# Reading a Binder Interface, Mutation by Mutation: the DUF2116 Zn-Ribbon Domain

## The sequences and the site

Target, a DUF2116 family Zn-ribbon domain-containing protein (possibly one domain of it): MERSCLDCGGLVRGRSDKKFCDDACRNNYNNRIHAEHDLLVKKINQILRRNRAILISMVPNGKSKIAKSRLMKAGFDFDYHTHYLHTQNGKTYFFCYEFGYLDLANDELLLIKREEYKWKQDK

Starting binder, a minibinder of 65 residues: MDEEELAAMIDFLSDLVREYERSGSKEARAIYEDFIALLAEEGLNDNPEVREISRRFREAYKRRS

Here is the predicted structure of the unmutated complex.
């Protein structure tokens, strides 16, 4: 049975557990896998950072009432947040870094900036 | 802060206190402390509902300390 290098597809000779032609092929394969994994993390981080940048621009004074449609128009992605609080009465409160979102009537939100000093404190 | 905003904030703070009463959640406490400080900066710490929420939190904290 012919065995193919996981990197280049070339014939692999030697031990039955050998998966690469040489160290160069092994390193290239591992670098590609790590690069693919890192791309996913980078993509998600970019979405979160973009969301935070939008919130920074819209909450200059610690709090702001804003329409959800205005956030959507600015490119805010409501599917991505850094954490949430789920309460036993079924409510879920979402956060993007230092910002919390509270639902208001008429598809508006109250955006509130947590004090950065307090979130830096040791737990 | 208008009445709708204050009502939403009071509901949120009440949920945080209830969660802390149930579980002692450090995250619920930290968020509570940040937001109650915001209300104090707005001059709303004398509001009766805010005072009651603060009283409940102090009682829950005393029981767990």
């Amino acid at each position: 049975m012919e065995r193919s290098c996981l990197d280049c597809g070339g014939l692999v000779r030697g031990r039955s557990d050998k998966k690469f032609c040489d160290d160069a092929c092994r390193n290239n394969y591992n670098n590609r896998i790590h690069a693919e994994h890192d791309l996913l993390v980078k993509k998600i981080n970019q979405i979160l950072r973009r969301n935070r940048a939008i919130l920074i621009s819209m909450v200059p004074n610690g709090k702001s009432k804003i329409a959800k449609s205005r956030l959507m128009k600015a490119g805010f992605d409501f599917d991505y947040h850094t954490h949430y609080l789920h309460t036993q009465n079924g409510k879920t409160y979402f956060f993007c870094y230092e910002f919390g979102y509270l639902d208001l009537a008429n598809d508006e939100l109250l955006l509130i900036k947590r004090e950065e000093y307090k979130w830096k404190q040791d737990k | 802060m208008d009445e709708e905003e204050l009502a939403a904030m009071i509901d949120f703070l009440s949920d945080l206190v209830r969660e802390y009463e149930r579980s002692g959640s450090k995250e619920a406490r930290a968020i509570y402390e940040d937001f109650i400080a915001l209300l104090a900066e707005e001059g709303l710490n004398d509001n009766p509902e805010v005072r009651e929420i603060s009283r409940r939190f102090r009682e829950a904290y005393k029981r767990r300390s």

The structures here are computer models, and every verdict on binding is a prediction drawn from them, not a measurement.

What does the target offer? Its strands present a greasy patch, with Leu85, Tyr93, Phe95, Leu102, Leu104, Leu110 and Ile112. Around it stand positive charges: Lys63, Lys65, Lys91, Arg114 and Lys118. The binder lays two helices over this surface. In the starting model, binder Phe12 on helix 1 sits against target Tyr93, Phe95 and Leu102, while binder Asp34 on helix 2 pairs with target Arg114.

Each round changes the reference, meaning the best design so far. Try to answer before reading on.

## Round 1: E5A

Problem: Glu5 lies on the binder's helix 1. It forms a salt bridge with target Lys63 and rests against target Lys65 and Leu110. Alanine replaces it. Does the E5A variant gain or lose affinity for the target?

Solution: It is predicted to lose affinity, by a large margin, so the starting design remains the reference. The model finds no dependable placement for the variant, so new contacts cannot be read. A likely reason is that alanine's small, nonpolar side chain has nothing to offer the lysines.

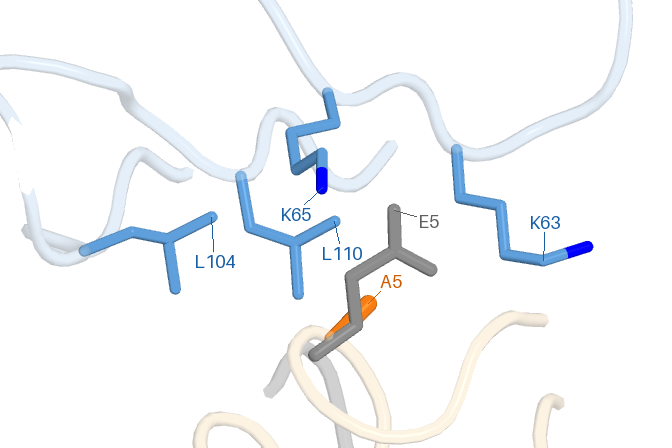
Close-up of E5A, with the old side chain in gray, the new one in orange and target residues Lys63, Lys65, Leu104 and Leu110 in blue. In every panel, a dashed line is a polar contact in that particular model; only those that persist from model to model count as bonds in the text.

## Round 2: L38Y

Problem: Leu38, on the binder's helix 2, packs against target Ile112. Tyrosine is larger and aromatic, and carries a hydroxyl. Is the interaction with the target likely to be reinforced by L38Y?

Solution: Yes, likely reinforced, and L38Y is carried into the new reference. Tyr38 now packs on target Lys63, Leu110 and Ile112. The whole pose shifts too: binder Glu5 now pairs with target Lys65, while binder Asp2 and Glu4 give up their salt bridges with that lysine. The larger ring probably covers more of the greasy surface, though the shift makes it hard to credit that alone.

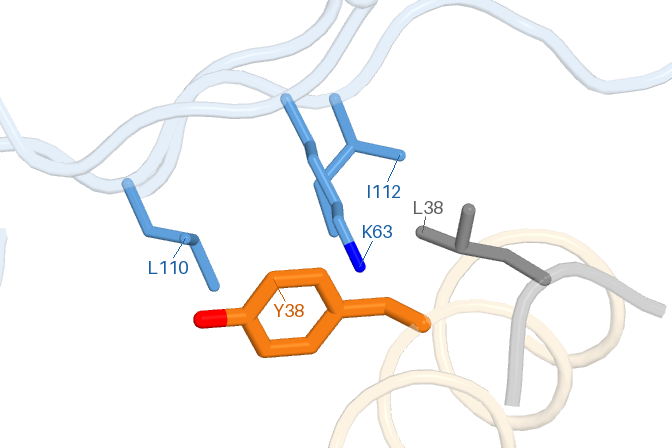
Close-up of L38Y with target residues Lys63, Leu110 and Ile112.

## Round 3: F12H

Problem: Phe12, on helix 1, packs against target Lys91, Tyr93 and Leu102. Histidine is also a ring, but smaller and more polar. Can I order F12H without worrying about losing binding?

Solution: No, binding is expected to drop sharply, and the reference stays as it was. Yet His12 touches the same target residues and adds hydrogen bonds to Tyr93 and to the backbone of Asp103. The likely lesson is that polar contacts do not repay the loss of a fully greasy ring here.

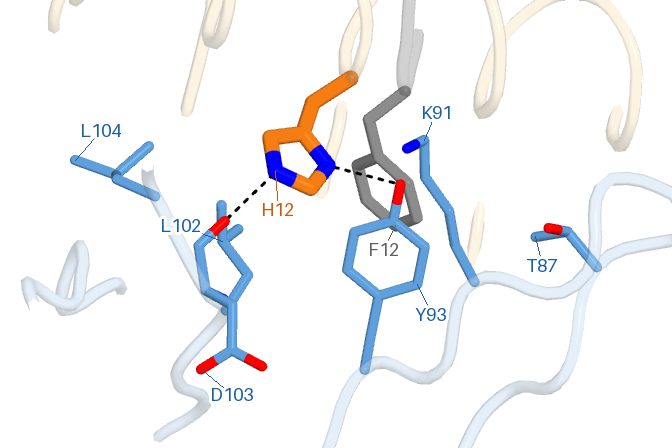
Close-up of F12H with target residues Thr87, Lys91, Tyr93, Leu102, Asp103 and Leu104.

## Round 4: D34I

Problem: Asp34, on helix 2, forms a salt bridge with target Arg114 and a hydrogen bond to the backbone of target Glu115. Isoleucine is greasy and uncharged. Weaker or stronger: the binder with D34I?

Solution: Weaker, according to the prediction, and by a lot; the reference is unchanged. No trustworthy placement emerges, so there are no new contacts to interpret. Losing the negative charge that faces Arg114 is the plausible cause.

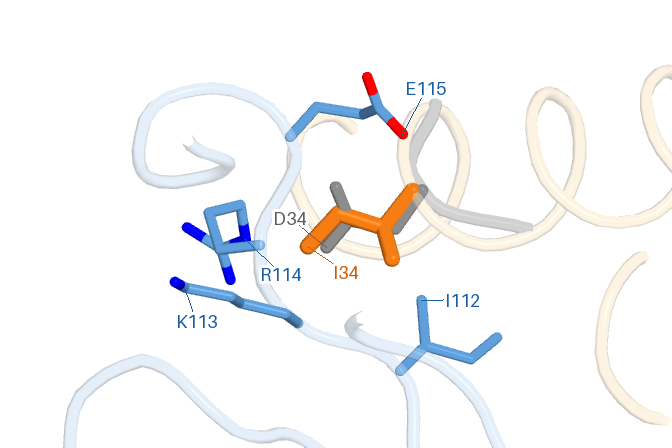
Close-up of D34I, the variant laid onto the earlier design's pose, with target residues Ile112, Lys113, Arg114 and Glu115.

## Round 5: E4D, D34R, F35M

Problem: Three mutations arrive together. On helix 1, Glu4 only grazes target Asn106. On helix 2, Asp34 holds Arg114 and the Glu115 backbone as before, and Phe35 packs on target Tyr93, Leu102, Leu110 and Ile112. Is this variant worth synthesizing if my goal is a better predicted affinity?

Solution: No, the prediction is for weaker binding, and the reference stands. Asp4 makes only slight contact with target Lys65. Arg34 now sits near target Lys113, like charge beside like charge, and Met35 leans on Ile112 and Lys113. Repulsion at position 34 is a reasonable suspect, but the shared result cannot be pinned on one mutation.

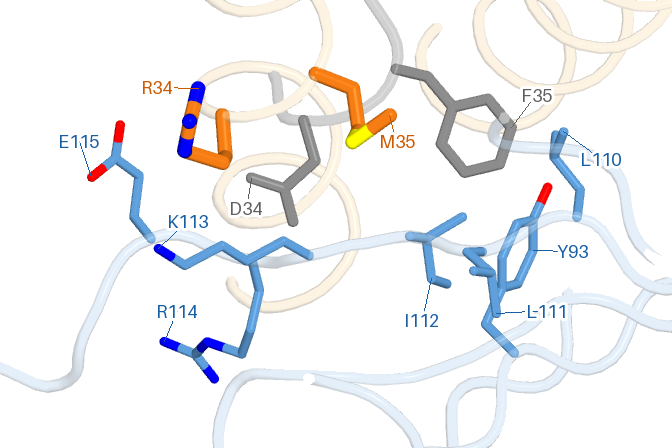
Close-up of D34R and F35M with target residues Tyr93, Leu110, Leu111, Ile112, Lys113, Arg114 and Glu115.

## Round 6: Y38R

Problem: The tyrosine brought in at position 38 of helix 2 covers target Lys63, Leu110 and Ile112. Arginine is long, flexible and positive. Tell me whether the Y38R variant gains or loses affinity for the target.

Solution: It is predicted to lose a great deal of affinity, so Tyr38 stays in the reference. The pose moves, and Arg38 keeps only a hydrogen bond to the backbone of target Lys113. A positive charge probably suits a neighborhood of lysines and greasy residues poorly.

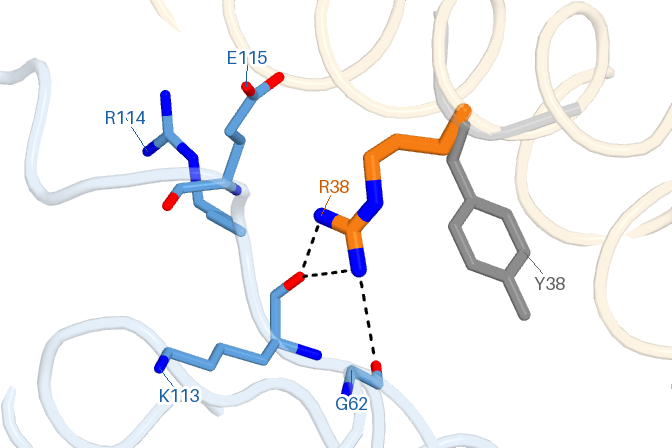
Close-up of Y38R, the old binder laid onto the new pose, with target residues Gly62, Lys113, Arg114 and Glu115.

## Round 7: A8S, M9L, A30E

Problem: Two of these mutations fall on helix 1, where Ala8 just reaches target Leu104 and Met9 packs on target Leu110. The third is on helix 2, where Ala30 rests against target Arg114. Is the interaction with the target likely to be reinforced by the set?

Solution: Yes, likely reinforced, and all three mutations enter the new reference. Ser8 packs on Leu104, Leu9 keeps its place on Leu110, and Glu30 forms a salt bridge with Arg114. That added opposite charge is an appealing explanation, but the three were never separated, so the credit is shared.

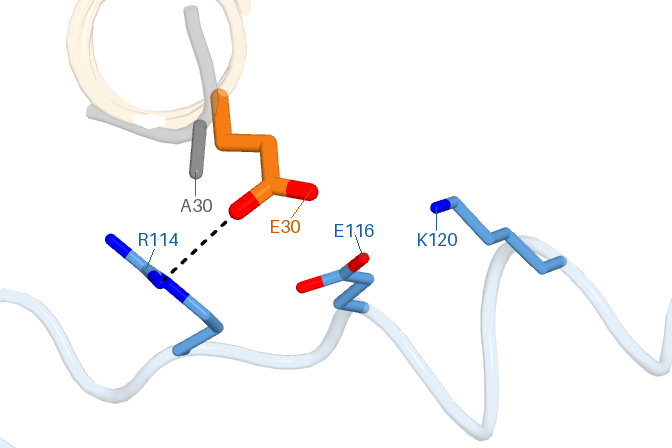
Close-up of A30E with target residues Arg114, Glu116 and Lys120.

## Round 8: F12H, F35I, N45G

Problem: Phe12 now packs on target Thr87, Lys91, Tyr93 and Leu102. Phe35, on helix 2, covers target Tyr93, Leu102, Leu110 and Ile112. Asn45, in a loop, has no steady contact with the target. Can I order all three changes without worrying about losing binding?

Solution: No, binding likely drops, and the reference is kept. His12 hydrogen-bonds to Tyr93 and the Asp103 backbone, Ile35 packs only on Leu102, and Gly45 still touches nothing steadily. The loss of greasy ring surface may matter, but the trio hides each mutation's share.

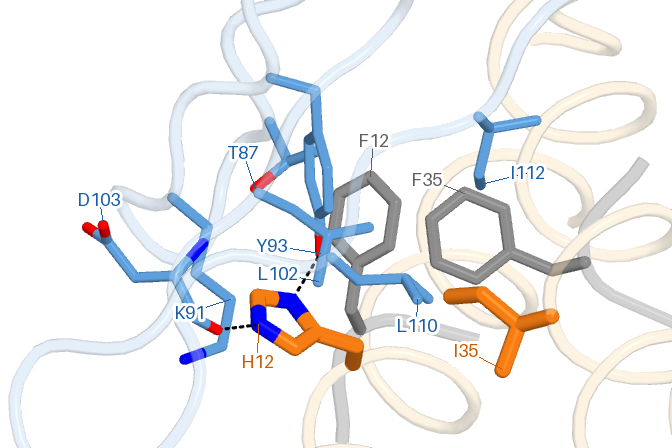
Close-up of F12H and F35I with target residues Thr87, Lys91, Tyr93, Leu102, Asp103, Leu110 and Ile112.

## Round 9: F12H, S25N, A37S

Problem: Phe12 has the same target neighbors as in the last round. Ser25, in the loop between the helices, has no steady contact, and Ala37, on helix 2, merely brushes target Lys63. Weaker or stronger: the binder with these three mutations?

Solution: Weaker, and markedly so by prediction; the reference does not change. His12 gains hydrogen bonds to Tyr93 and the Asp103 backbone but no longer packs on Thr87. Asn25 grazes target Leu85, and Ser37 has no steady contact. The more polar ring at position 12 is again a likely contributor, though not an isolated one.

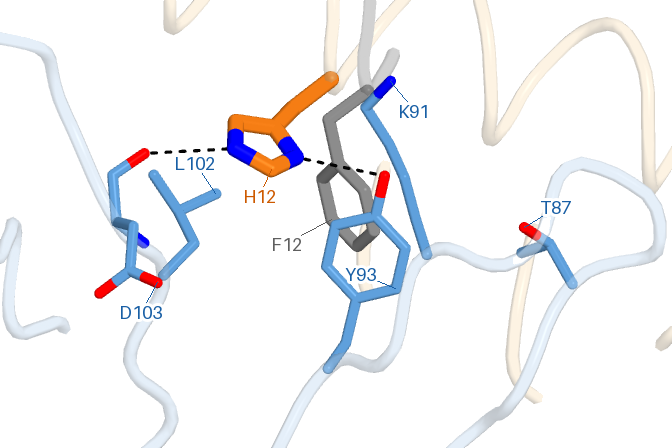
Close-up of F12H with target residues Thr87, Lys91, Tyr93, Leu102 and Asp103.

## Round 10: E5T, D34I, A37S

Problem: Glu5 pairs with target Lys65 and packs on target Leu104 and Ala105, despite lying close to the like-charged Glu108. Asp34 pairs with target Arg114, and Ala37 lightly touches target Lys63. Is the triple variant worth synthesizing if my goal is a better predicted affinity?

Solution: No, a far weaker interaction is predicted, and the reference holds. Thr5 packs only on Leu104, Ile34 turns to target Ile112, and Ser37 still just touches Lys63. Two negative charges that faced positive partners are gone, which probably hurts, but this round cannot say which loss matters more.

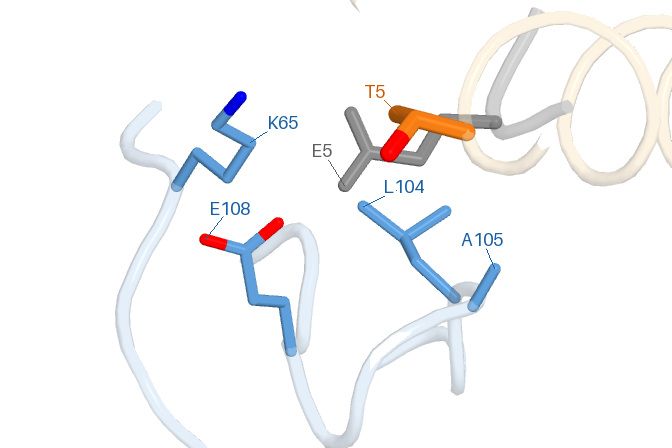
Close-up of E5T with target residues Lys65, Leu104, Ala105 and Glu108.

## Round 11: E5T

Problem: Now one of those mutations stands alone. Glu5 has the same salt bridge to target Lys65 and the same uneasy closeness to target Glu108. Does the E5T variant gain or lose affinity for the target?

Solution: Neither; predicted affinity is about the same, so the reference keeps Glu5. Thr5 forms a hydrogen bond to Lys65, and binder Asp2 picks up a salt bridge with that lysine. Together these may make up for the lost charge, while the closeness to Glu108 is relieved.

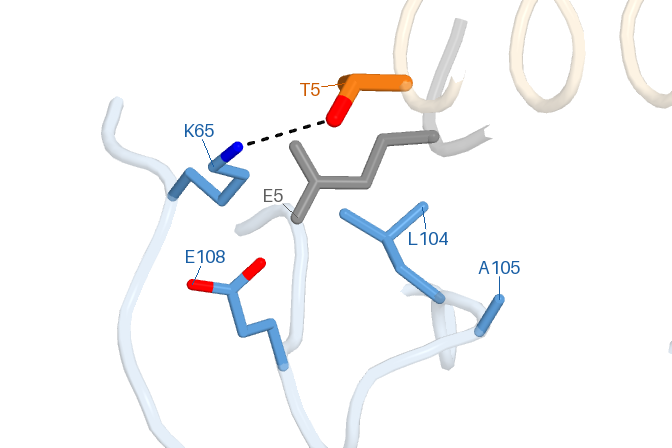
Close-up of E5T with target residues Lys65, Leu104, Ala105 and Glu108.

## Round 12: D34N

Problem: Asp34 pairs with target Arg114. Asparagine is nearly the same size and still polar, but neutral. Is the interaction with the target likely to be reinforced by D34N?

Solution: No, likely undermined, and badly; the reference stays put. Asn34 packs on target Ile112, and the salt bridge from binder Glu30 to Arg114 disappears as well. With size almost constant, the missing negative charge is the natural suspect.

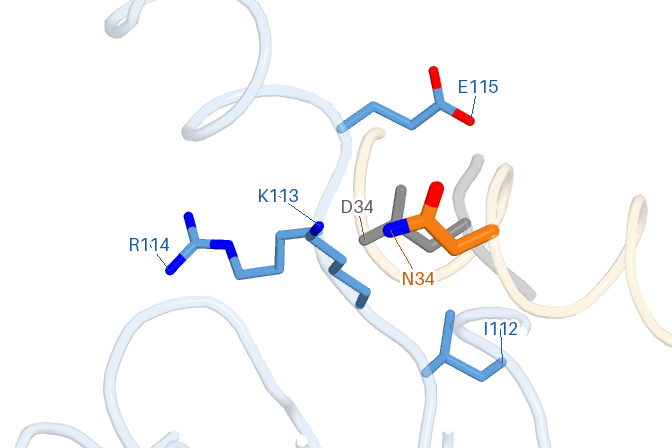
Close-up of D34N with target residues Ile112, Lys113, Arg114 and Glu115.

## Round 13: F12H

Problem: Here histidine is tried alone in the reference that carries Ser8, Leu9 and Glu30. Phe12 packs on target Thr87, Lys91, Tyr93 and Leu102. Can I order F12H without worrying about losing binding?

Solution: No, binding is again expected to fall a long way, and Phe12 remains. His12 keeps Lys91, Tyr93 and Leu102 and gains hydrogen bonds to Tyr93 and the Asp103 backbone. As before, the added polarity probably costs more than it returns.

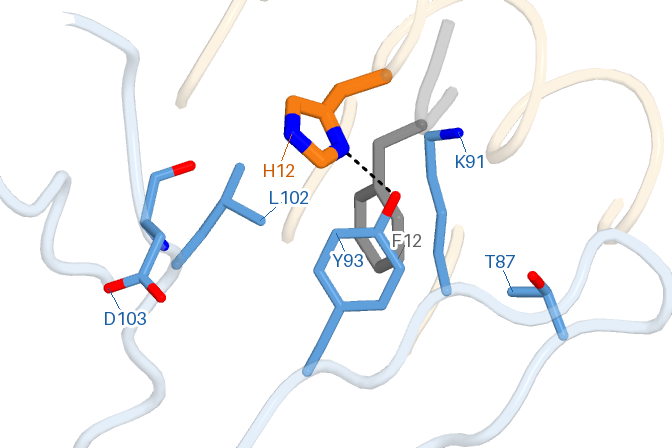
Close-up of F12H with target residues Thr87, Lys91, Tyr93, Leu102 and Asp103.

## Round 14: F35I

Problem: Phe35 packs on target Tyr93, Leu102, Leu110 and Ile112. Isoleucine is still greasy, but smaller and not aromatic. Weaker or stronger: the binder with F35I?

Solution: Stronger, by prediction, and F35I joins the reference. Curiously, Ile35 packs only on Tyr93. The contacts do not explain the gain; perhaps a more compact greasy residue simply fits better here.

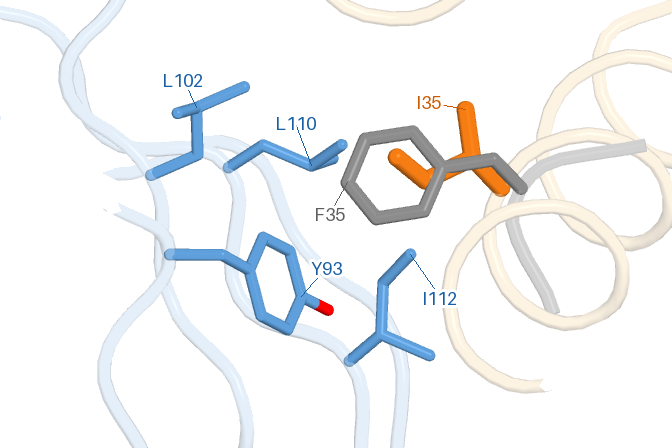
Close-up of F35I with target residues Tyr93, Leu102, Leu110 and Ile112.

## Round 15: D34I

Problem: In the updated reference, Asp34 forms salt bridges with both target Arg114 and target Lys118. Is the D34I variant worth synthesizing if my goal is a better predicted affinity?

Solution: No, binding is predicted to weaken, and Asp34 is retained. Ile34 packs on target Lys63 and Ile112, so it does find neighbors. They likely cannot replace a negative charge shared between two positive ones.

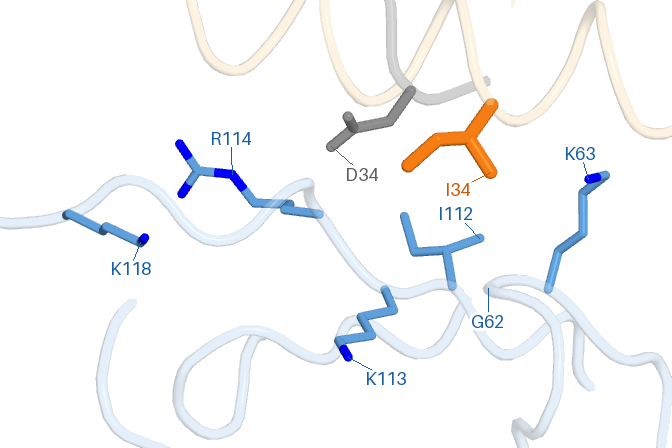
Close-up of D34I with target residues Gly62, Lys63, Ile112, Lys113, Arg114 and Lys118.

## Round 16: F12H, A37S, E41D

Problem: Phe12 packs on target Thr87, Lys91, Tyr93 and Leu102. On helix 2, Ala37 has no steady contact, and Glu41 forms a salt bridge with target Lys63. Tell me whether the triple variant gains or loses affinity for the target.

Solution: It is predicted to lose affinity, and the reference survives. His12 hydrogen-bonds to Tyr93 and the Asp103 backbone, Ser37 hydrogen-bonds to Lys63, and Asp41 has no steady contact. Aspartate's shorter side chain may fail to reach the lysine, but the loss belongs to the whole set.

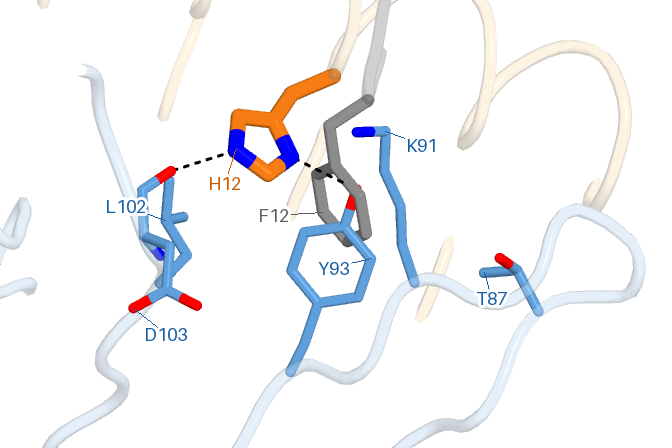
Close-up of F12H with target residues Thr87, Lys91, Tyr93, Leu102 and Asp103.

## Round 17: F12H

Problem: Histidine returns alone, this time with Ile35 in the reference. Phe12 has the same target neighbors as in the last round. Is the interaction with the target likely to be reinforced by F12H?

Solution: No, likely undermined, and heavily; Phe12 stays. His12 hydrogen-bonds to Tyr93 and the Asp103 backbone, but its packing shrinks to Tyr93 and Leu102. Less greasy contact is the probable cost, whichever residue sits at position 35.

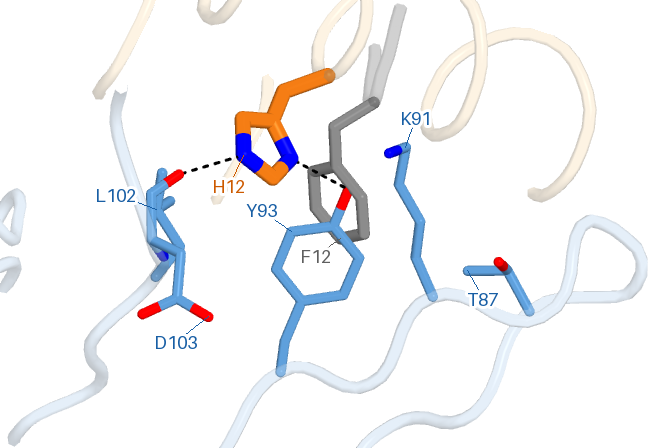
Close-up of F12H with target residues Thr87, Lys91, Tyr93, Leu102 and Asp103.

## Round 18: A37S

Problem: Ala37, on helix 2, has no steady contact with the target. Serine adds a small hydroxyl. Can I order A37S without worrying about losing binding?

Solution: Yes, binding should hold steady, though with no real gain, so the reference keeps Ala37. Ser37 hydrogen-bonds to target Lys63, while binder Glu4 loses its packing on target Ala105. The contacts do not settle why the new bond adds nothing.

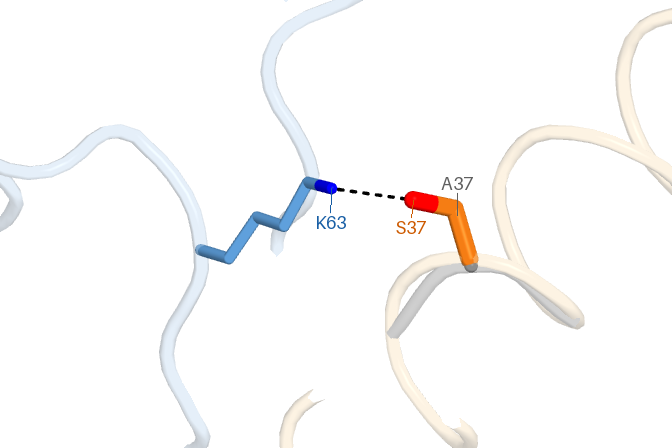
Close-up of A37S with target residue Lys63.

## The final design

The last reference carries L38Y, A8S, M9L, A30E and F35I, and is predicted to bind far better than the starting design.

Final binder: MDEEELASLIDFLSDLVREYERSGSKEAREIYEDIIAYLAEEGLNDNPEVREISRRFREAYKRRS

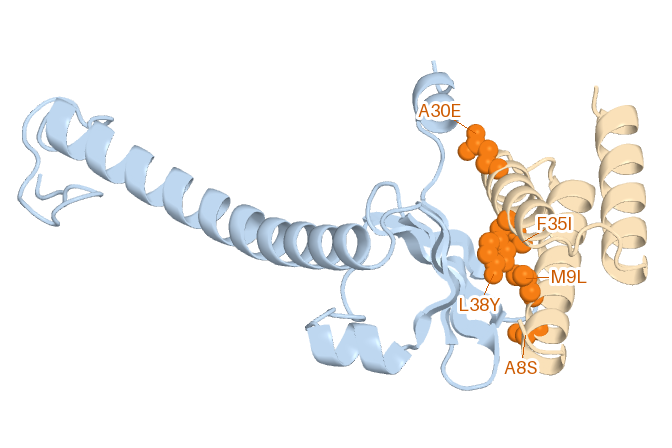
The whole final complex, with the target in pale blue, the binder in pale orange, and the side chains that differ from the start shown as orange spheres.

## What this target wants from a binder

What do the predictions favor? First, a greasy aromatic ring at position 12, against target Thr87, Lys91, Tyr93 and Leu102. Histidine is predicted to do worse every time it appears, alone or in company, despite its extra hydrogen bonds.

Second, a negative charge at position 34, facing target Arg114 and Lys118. In the predictions, isoleucine and asparagine each fail alone, and arginine fails in a group. Glu30 adds a second negative partner for Arg114, though its benefit was never separated from A8S and M9L.

Third, a broad aromatic residue at position 38, over target Lys63, Leu110 and Ile112. Tyrosine is favored over leucine, and arginine is strongly disfavored. At position 35, compact isoleucine is favored over phenylalanine, for reasons the contacts leave open.

Position 5 is more forgiving: glutamate and threonine come out about even in a later reference, while alanine does badly in the starting one. Position 37 accepts alanine or serine. Glu41 pairs with target Lys63 and seems sensible to keep, but its shortening was tested only alongside other mutations.

In short, the predictions favor greasy side chains over the central patch and negative ones toward the surrounding lysines and arginine. They advise against placing positive charge beside those residues, or trading greasy surface for a few polar contacts.